Mutating a nanobody against a Pseudoduganella HPt domain protein

The target, an HPt domain-containing protein from Pseudoduganella: MAYQHIDPSQLLATVGGDAAGYRDLARIYLATTPPLHVQLQQALAGGDCVLAARLCHTLKTSVMLVGATELGEMLRALERFAQQGEQAVLPLACKEVARLFALVEEEVRHSASD

The starting binder, a nanobody (VHH): EVQLQASGGGLVQPGGSLRLSCAASGITFSSYFMSWYRQAPGKQREVVATINPYGSPVYQDSVEGRFTISRDMAKNTVYLQMNSLKPEDTAVYFCNAIYLPDPSLRYWGQGTQVTVSS

Here is the predicted structure of the unmutated complex.
């Protein structure tokens, strides 16, 4: 199965090729990451750039475990935009991150179902 | 060393089309977050469209479906195709590049005027 937004081989390598271990970690990702993304959206909407940057940092670690390199780099960019007060770009950067999260979540869910 | 040259502006009637170009030198698109901004008279500069290093575009709601950002890797150029133009699209348009690994490194092109008028 070809994936466009994740790389299952990265997480699979972490568990030493254990398919059941892969599914367990993928399920943890699916349980913990979407709530953090909601908190990020709320922090940005409320103008809490310090919390937003911290949430980006945490989320970046989680998405890189599933090999979501594009989303990880966009989260790094969003973290830096929030830290540096780059207000003009934030609306589209946030929209990009939200779109990528939805695509990554779909692919992680699919990879755990086989 | 990084230079961005925007062009393609002009006067057009409502409903018309224009294509803006941003020729880039000193960068490769694989590391840059490329954007088009616009600034209308008396208003703040606003981001209109972005394209990330992976080629994924995002648009401001007011232009989605009418504008298309794209890039030509061989010509090192970013485009903004603007269709169904409205008087409220009248502005100076600017291209922008942000180095994604270190977003403090950012560059602006010169503006190109777009005027939508009967």
């Amino acid at each position: 199965m070809a994936y466009q937004h994740i790389d299952p081989s990265q997480l699979l390598a972490t568990v030493g090729g254990d398919a059941a271990g892969y599914r367990d970690l993928a399920r943890i990702y699916l349980a913990t990451t979407p709530p953090l993304h909601v908190q990020l959206q709320q922090a940005l909407a409320g103008g809490d750039c310090v919390l937003a940057a911290r949430l980006c940092h945490t989320l970046k670690t989680s998405v890189m475990l599933v090999g979501a390199t594009e989303l990880g780099e966009m989260l790094r960019a969003l973290e830096r935009f929030a830290q540096q007060g780059e207000q003009a770009v934030l609306p589209l950067a946030c929209k990009e991150v939200a779109r990528l999260f939805a695509l990554v979540e779909e692919e992680v869910r699919h990879s755990a179902s086989d | 060393e990084v230079q961005l040259q925007a062009s393609g502006g002009g006067l057009v009637q409502p409903g018309g089309s224009l294509r803006l170009s941003c020729a880039a030198s000193g960068i490769t698109f694989s590391s840059y977050f490329m954007s088009w901004y616009r600034q209308a008279p008396g208003k703040q500069r606003e981001v209109v469209a972005t394209i990330n290093p992976y080629g994924s575009p995002v648009y401001q709601d007011s232009v989605e479906g009418r504008f298309t950002i794209s890039r030509d890797m061989a010509k090192n150029t970013v485009y903004l195709q603007m269709n169904s133009l409205k008087p409220e699209d009248t502005a100076v348009y600017f291209c922008n590049a942000i180095y994604l690994p270190d977003p403090s490194l950012r560059y602006w092109g010169q503006g190109t005027q777009v005027t939508v008028s009967s």

The site is a mostly helical surface where the target's hydrophobic M74, F81, A88 and L92 lie among charged residues, including E70, R76, R80, E86, K95 and E96. The nanobody meets it with its three CDR loops and part of its framework. Numbering is sequential along each chain, not by an antibody scheme.

All structures here are modeled, so every effect on binding is a prediction, not a measurement. Each trial mutates the best binder so far, the incumbent, and is compared with it.

1. Q: What do Y54F and V58L, both in CDR2, do to the starting design? A: They are predicted to diminish binding sharply. Originally, Y54 rests against target E70, and V58 against target L92, K95 and E96. Removing a hydroxyl and adding a carbon are modest changes, yet the variant cannot be placed reliably on the target, and neither mutation can be singled out.

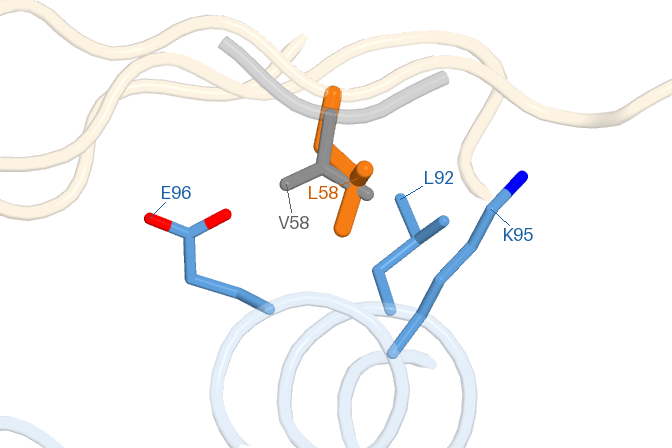
V58L beside target L92, K95 and E96, with the old side chain in gray, the new one in orange and target residues in blue. Each close-up shows one of several predicted models, with close polar atoms joined by dashes; the text counts only contacts that most of the models share.

2. Q: How does V58L fare with P103V in CDR3? A: The pair scores far below the starting design. P103 lies against target R80 and F81. Valine keeps that position hydrophobic but gives up the ring that restrains the backbone. With no dependable model of the complex, a looser loop and the larger L58 both remain possible causes.

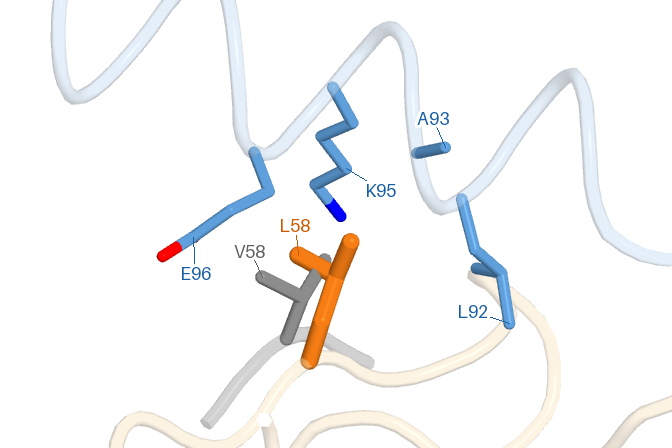
V58L with target L92, A93, K95 and E96.

3. Q: What happens with N52A in CDR2? A: The predicted effect is strongly negative. N52 hydrogen-bonds to target E70 and E96 and touches target M74. Alanine removes both the polar group and much of the bulk, and no convincing binding arrangement emerges. The position seems to need more than a methyl group, though this trial cannot say which loss matters.

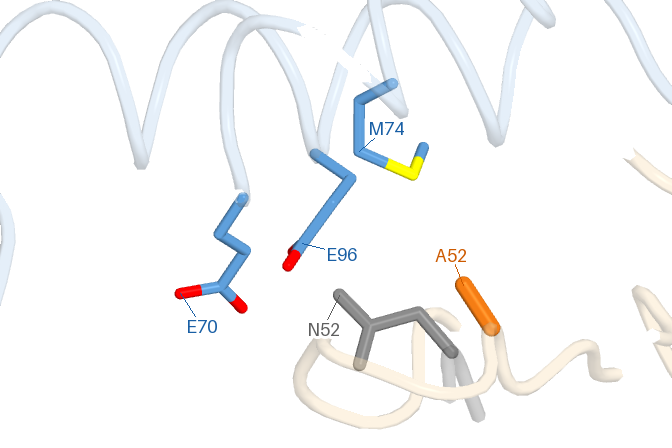
N52A with target E70, M74 and E96.

4. Q: How does P101R in CDR3 compare? A: It makes a poorer predicted binder. The backbone of P101 hydrogen-bonds to target R76, whereas arginine puts a positive charge near that positive residue, so repulsion is a likely cause. Binder F33 gains contact with target A77, but binder T50 and L100 lose touch with target L92 and M74, respectively.

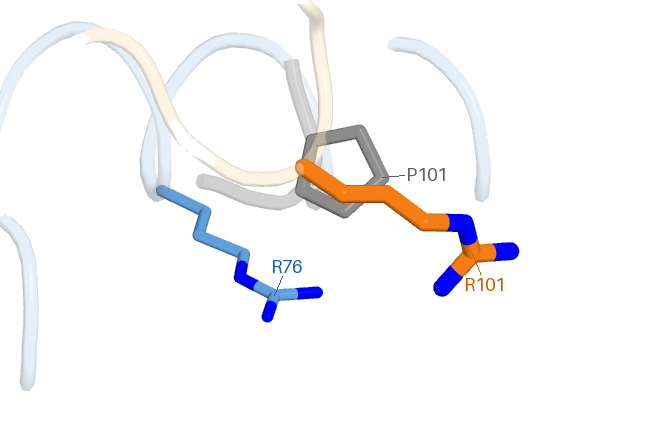
P101R with target R76.

5. Q: What about S56I in CDR2 with P101Q in CDR3? A: This variant underperforms badly in silico. S56 hydrogen-bonds to target E70 and R99, which an isoleucine side chain cannot do. Glutamine avoids a positive charge near target R76 but frees a backbone that proline restrains. The variant's placement is too uncertain to separate these effects, and the starting design remains the incumbent.

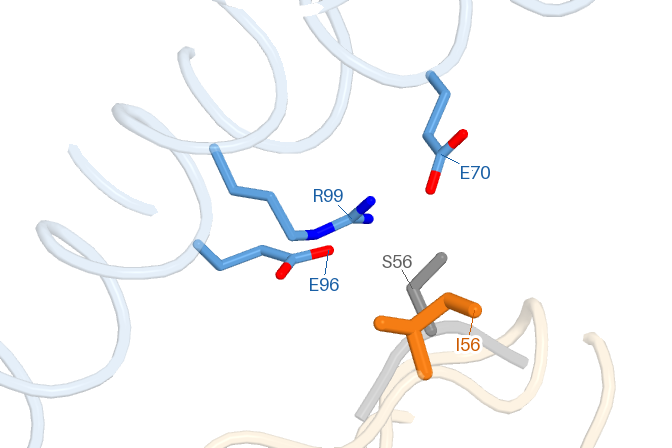
S56I with target E70, E96 and R99.

6. Q: What comes of combining N52T and V58L in CDR2? A: The combination is predicted to boost binding and becomes the incumbent. T52 keeps the contact with target M74 but drops asparagine's hydrogen bonds to target E70 and E96, so those bonds appear dispensable here. L58 lies against target L92 and E96 and no longer meets target K95.

   Elsewhere, binder F33 gains target A77 and F81, and binder Y54 gains target E73. Binder T50 and L100 lose their contacts with target L92 and M74, and binder D102 loses its salt bridge to target R80. The interface may be settling onto more hydrophobic packing, but the credit belongs to the pair.

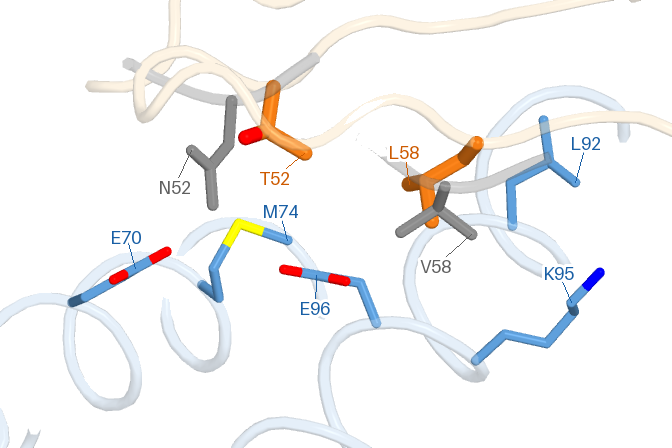
V58L and N52T with target E70, M74, L92, K95 and E96.

7. Q: How does I98L, near the start of CDR3, affect the design? A: It scores below the incumbent. Leucine keeps isoleucine's contacts with target F81 and V89 and adds target E86, while the backbone of binder P101 gains a hydrogen bond to target R80. However, the salt bridge between binder D61 and target K95 disappears. The different branching may shift the binder slightly, though the contacts give no clear explanation.

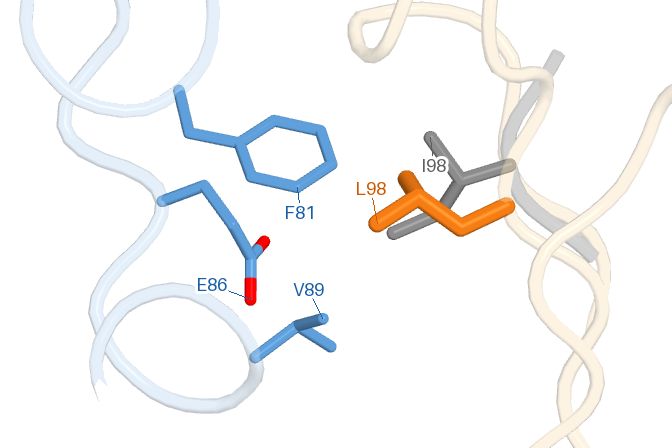
I98L with target F81, E86 and V89.

8. Q: What is the effect of Y54F in CDR2 with I98R in CDR3? A: Predicted binding falls steeply. Y54 lies along target E70 and E73, and phenylalanine retains its ring. Arginine introduces a charge where I98 meets hydrophobic target F81 and V89. That makes I98R the likelier culprit on chemical grounds, but there is no trustworthy model of the complex to confirm it.

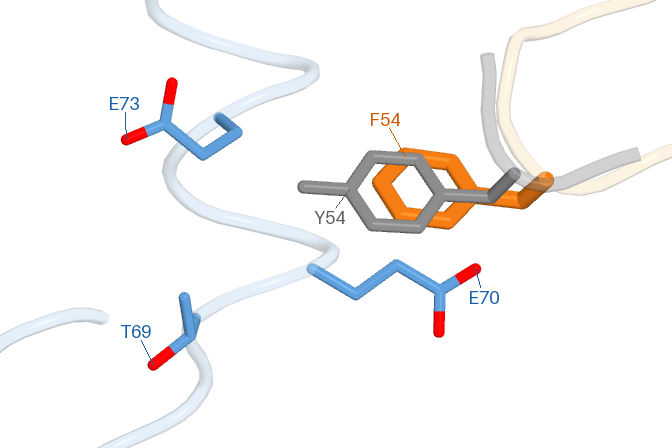
Y54F with target T69, E70 and E73.

9. Q: How does T52Y in CDR2 turn out? A: It is a much poorer predicted binder. The compact T52 sits against target M74, and with tyrosine there, the binder finds no well-defined position on the target. A large ring probably does not fit this space.

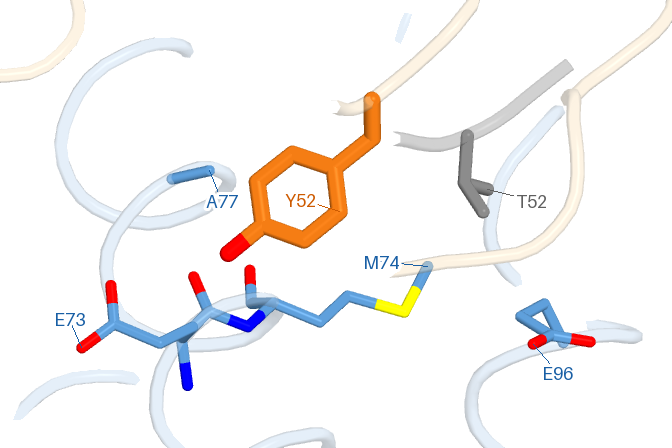
T52Y with target E73, M74, A77 and E96.

10. Q: What do T52N and Y54L in CDR2 do together? A: Their predicted effect is heavily negative. Asparagine returns to the position beside target M74, and leucine replaces the flat ring along target E70 and E73. No reliable complex results. Losing the ring may be costly, but this variant also pairs N52 with L58, as in trials 1 and 2, and those residues may be a poor match.

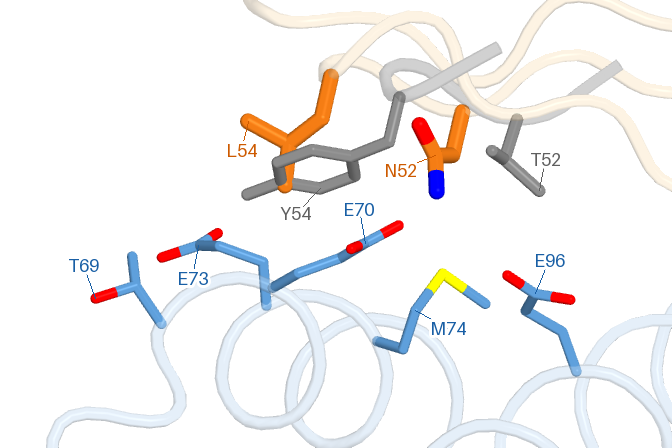
Y54L and T52N with target T69, E70, E73, M74 and E96.

11. Q: What does Y54F do alone? A: It outperforms the incumbent in silico and is carried forward. F54 keeps the contacts with target E70 and E73 and adds target M74. Without the hydroxyl, the ring may settle more easily against the methionine. Trial 1 also contains F54 and L58, but with N52, which suggests that this pair depends on threonine at position 52.

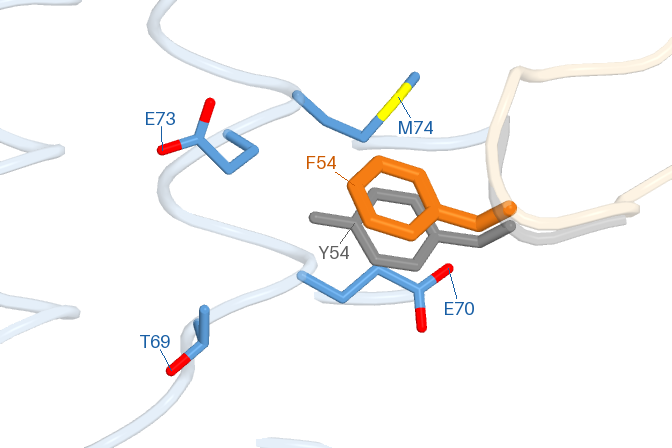
Y54F with target T69, E70, E73 and M74.

12. Q: What follows from R106N in CDR3? A: The mutation is predicted to diminish binding. R106 forms a salt bridge with target E86, whereas asparagine makes no lasting contact with the target. Being shorter and neutral, it probably lacks both the reach and the attraction needed.

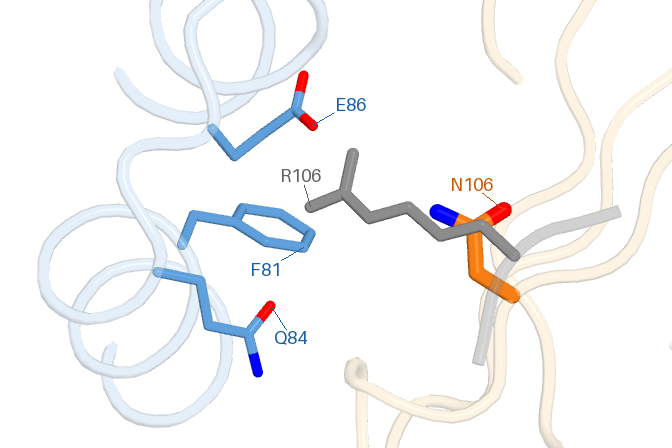
R106N with target F81, Q84 and E86.

13. Q: How do T52F in CDR2 and S104Q in CDR3 fare? A: They score far below the incumbent. T52 contacts target M74, while S104 only grazes target Q84. The variant's binding arrangement is unresolved. Crowding at position 52 would agree with the tyrosine result, although the glutamine may contribute too.

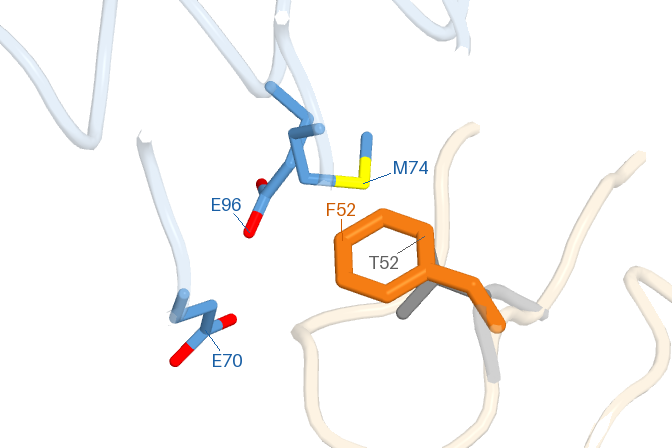
T52F, laid onto the earlier design's pose, with target E70, M74 and E96.

14. Q: What about the neighboring CDR3 mutations L100E and P101L? A: They are predicted to diminish binding greatly. Binder L100 rests on target A77, whereas glutamate brings a negative charge close to target E73. L101 only brushes target R76 and R80, and the backbone hydrogen bond from P101 to target R80 is gone. Binder F54 also loses target M74.

    A new hydrogen bond from binder S56 to target E70 and a contact between binder P103 and target Q84 do not compensate. Charge repulsion is a plausible cause, though the mutations are not tested separately.

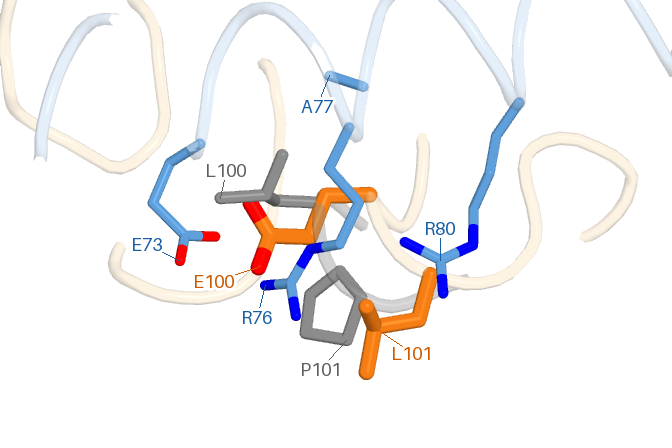
L100E and P101L with target E73, R76, A77 and R80.

15. Q: How does F54I in CDR2 combine with P103S in CDR3? A: The variant falls far short of the incumbent in silico. F54 covers target E70, E73 and M74, and P103 meets target R80 and F81. Isoleucine lacks the broad aromatic face, and serine offers little hydrophobic surface. Either could matter, and the complex is too uncertain to show which.

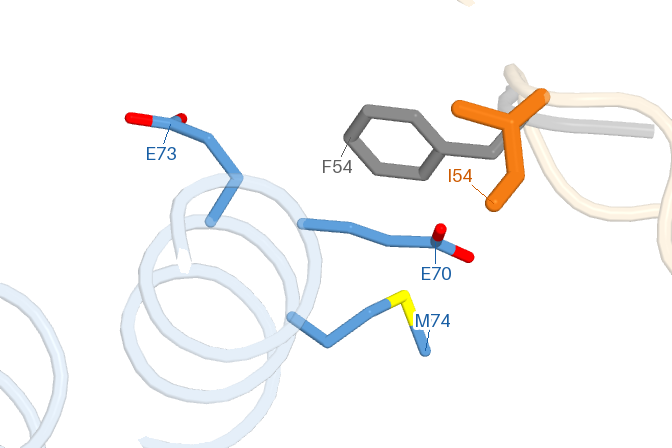
F54I, laid onto the earlier design's pose, with target E70, E73 and M74.

16. Q: What results from P101Y and P103T in CDR3? A: The predicted effect is positive, and both mutations join the incumbent. Y101 trades the backbone hydrogen bond to target R80 for packing against target R76, and aromatic rings are often good partners for arginine. T103 preserves the contacts with target R80 and F81 and adds a hydrogen bond to target Q84. Binder L100 loses target A77. Either mutation could drive the gain, and neither proline appears essential.

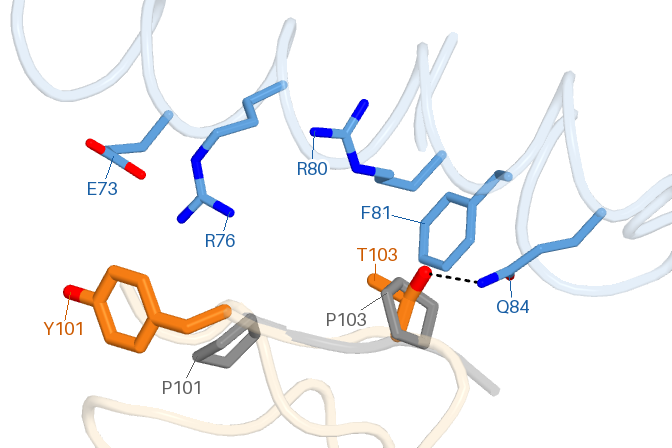
P103T and P101Y with target E73, R76, R80, F81 and Q84.

17. Q: What do S56I in CDR2 and R106Y in CDR3 do? A: They make a far poorer predicted binder. In the incumbent, S56 hydrogen-bonds to target E96, and R106 has a hydrogen bond to target Q84 and a salt bridge to target E86. Isoleucine removes the hydroxyl, and tyrosine removes the charge. No credible complex is obtained, perhaps because polar links at both ends of the site are disturbed at once.

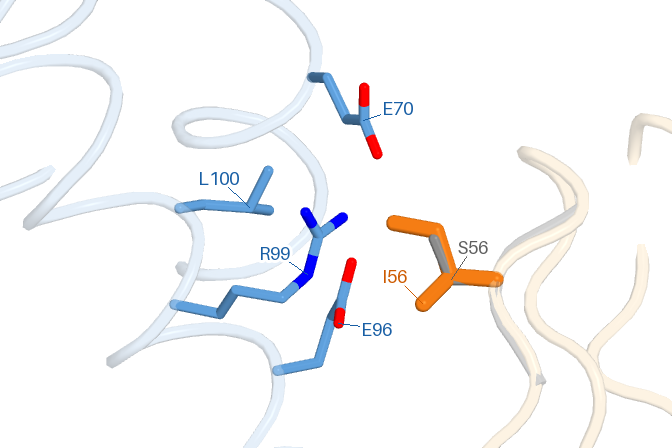
S56I, laid onto the earlier design's pose, with the target's E70, E96, R99 and L100.

18. Q: How does T103M in CDR3 compare? A: It scores far below the incumbent. Methionine touches target A77, R80, F81 and Q84, a wider spread than threonine manages, but loses the hydrogen bond to target Q84. Since proline is tolerated here without that bond, methionine's length and flexibility may be part of the cost. Touching more of the target does not guarantee a better fit.

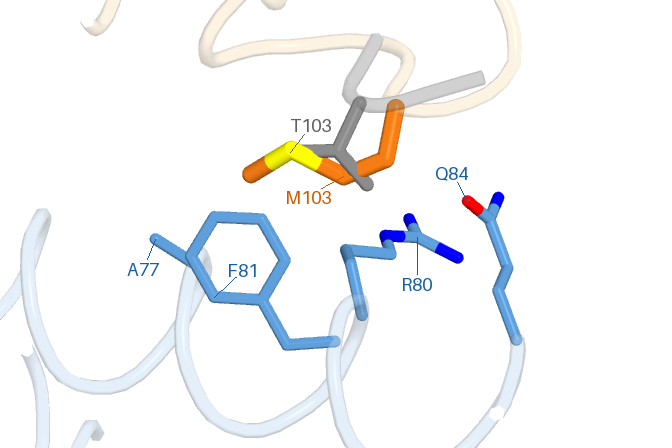
T103M with target A77, R80, F81 and Q84.

19. Q: What is the effect of R106S in CDR3? A: It underperforms the incumbent in silico. Arginine's hydrogen bond to target Q84 and salt bridge to target E86 both vanish, and serine holds no consistent contact. As with asparagine, a short neutral side chain seems unable to replace a long positive one.

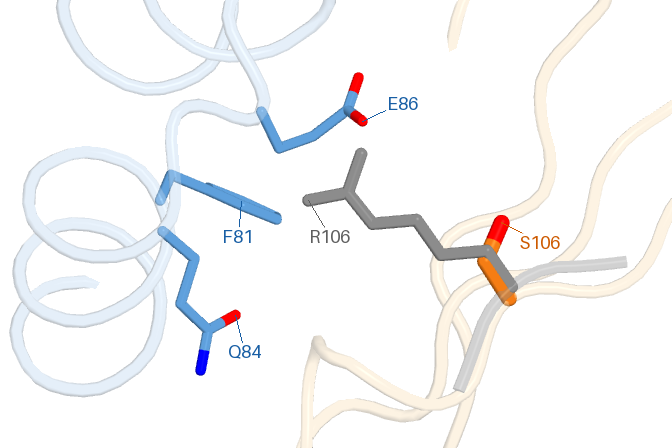
R106S with target F81, Q84 and E86.

The best design is the incumbent from trial 16, carrying N52T, Y54F, V58L, P101Y and P103T. It scores far above the starting design, and its interface is predicted with confidence.

Its sequence: EVQLQASGGGLVQPGGSLRLSCAASGITFSSYFMSWYRQAPGKQREVVATITPFGSPLYQDSVEGRFTISRDMAKNTVYLQMNSLKPEDTAVYFCNAIYLYDTSLRYWGQGTQVTVSS

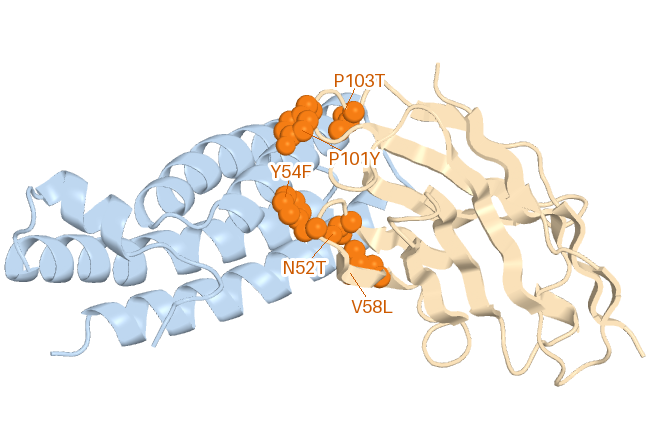
The whole final complex, with the target in pale blue, the binder in pale orange and side chains that differ from the start as orange spheres.

What does this target want from a binder? The predictions favor well-fitted hydrophobic packing bordered by polar links. In CDR2, they favor a compact T52 against target M74, an aromatic F54 across target E70, E73 and M74, and L58 against target L92 and E96. These are best kept as a set. In CDR3, they favor I98 against target F81, along with the pairing of an aromatic Y101 against target R76 and a small, polar T103 at target R80, F81 and Q84.

Binder F33 covers target M74, A77 and F81, while framework Y37 and V47 cover the patch at target A88 and L92, though none of these binder positions is varied. Among the polar links, the best supported is the long, positive R106 reaching target Q84 and E86. Binder S56 also hydrogen-bonds to target E96, and binder D61 pairs with target K95.

The predictions disfavor alanine or a large ring at binder position 52, leucine at 98, a positive charge at 101, methionine at 103 and short neutral side chains at 106. Less certainly, because the evidence comes from paired mutations, they also disfavor losing the ring at 54, isoleucine at 56, arginine at 98 and a negative charge at 100.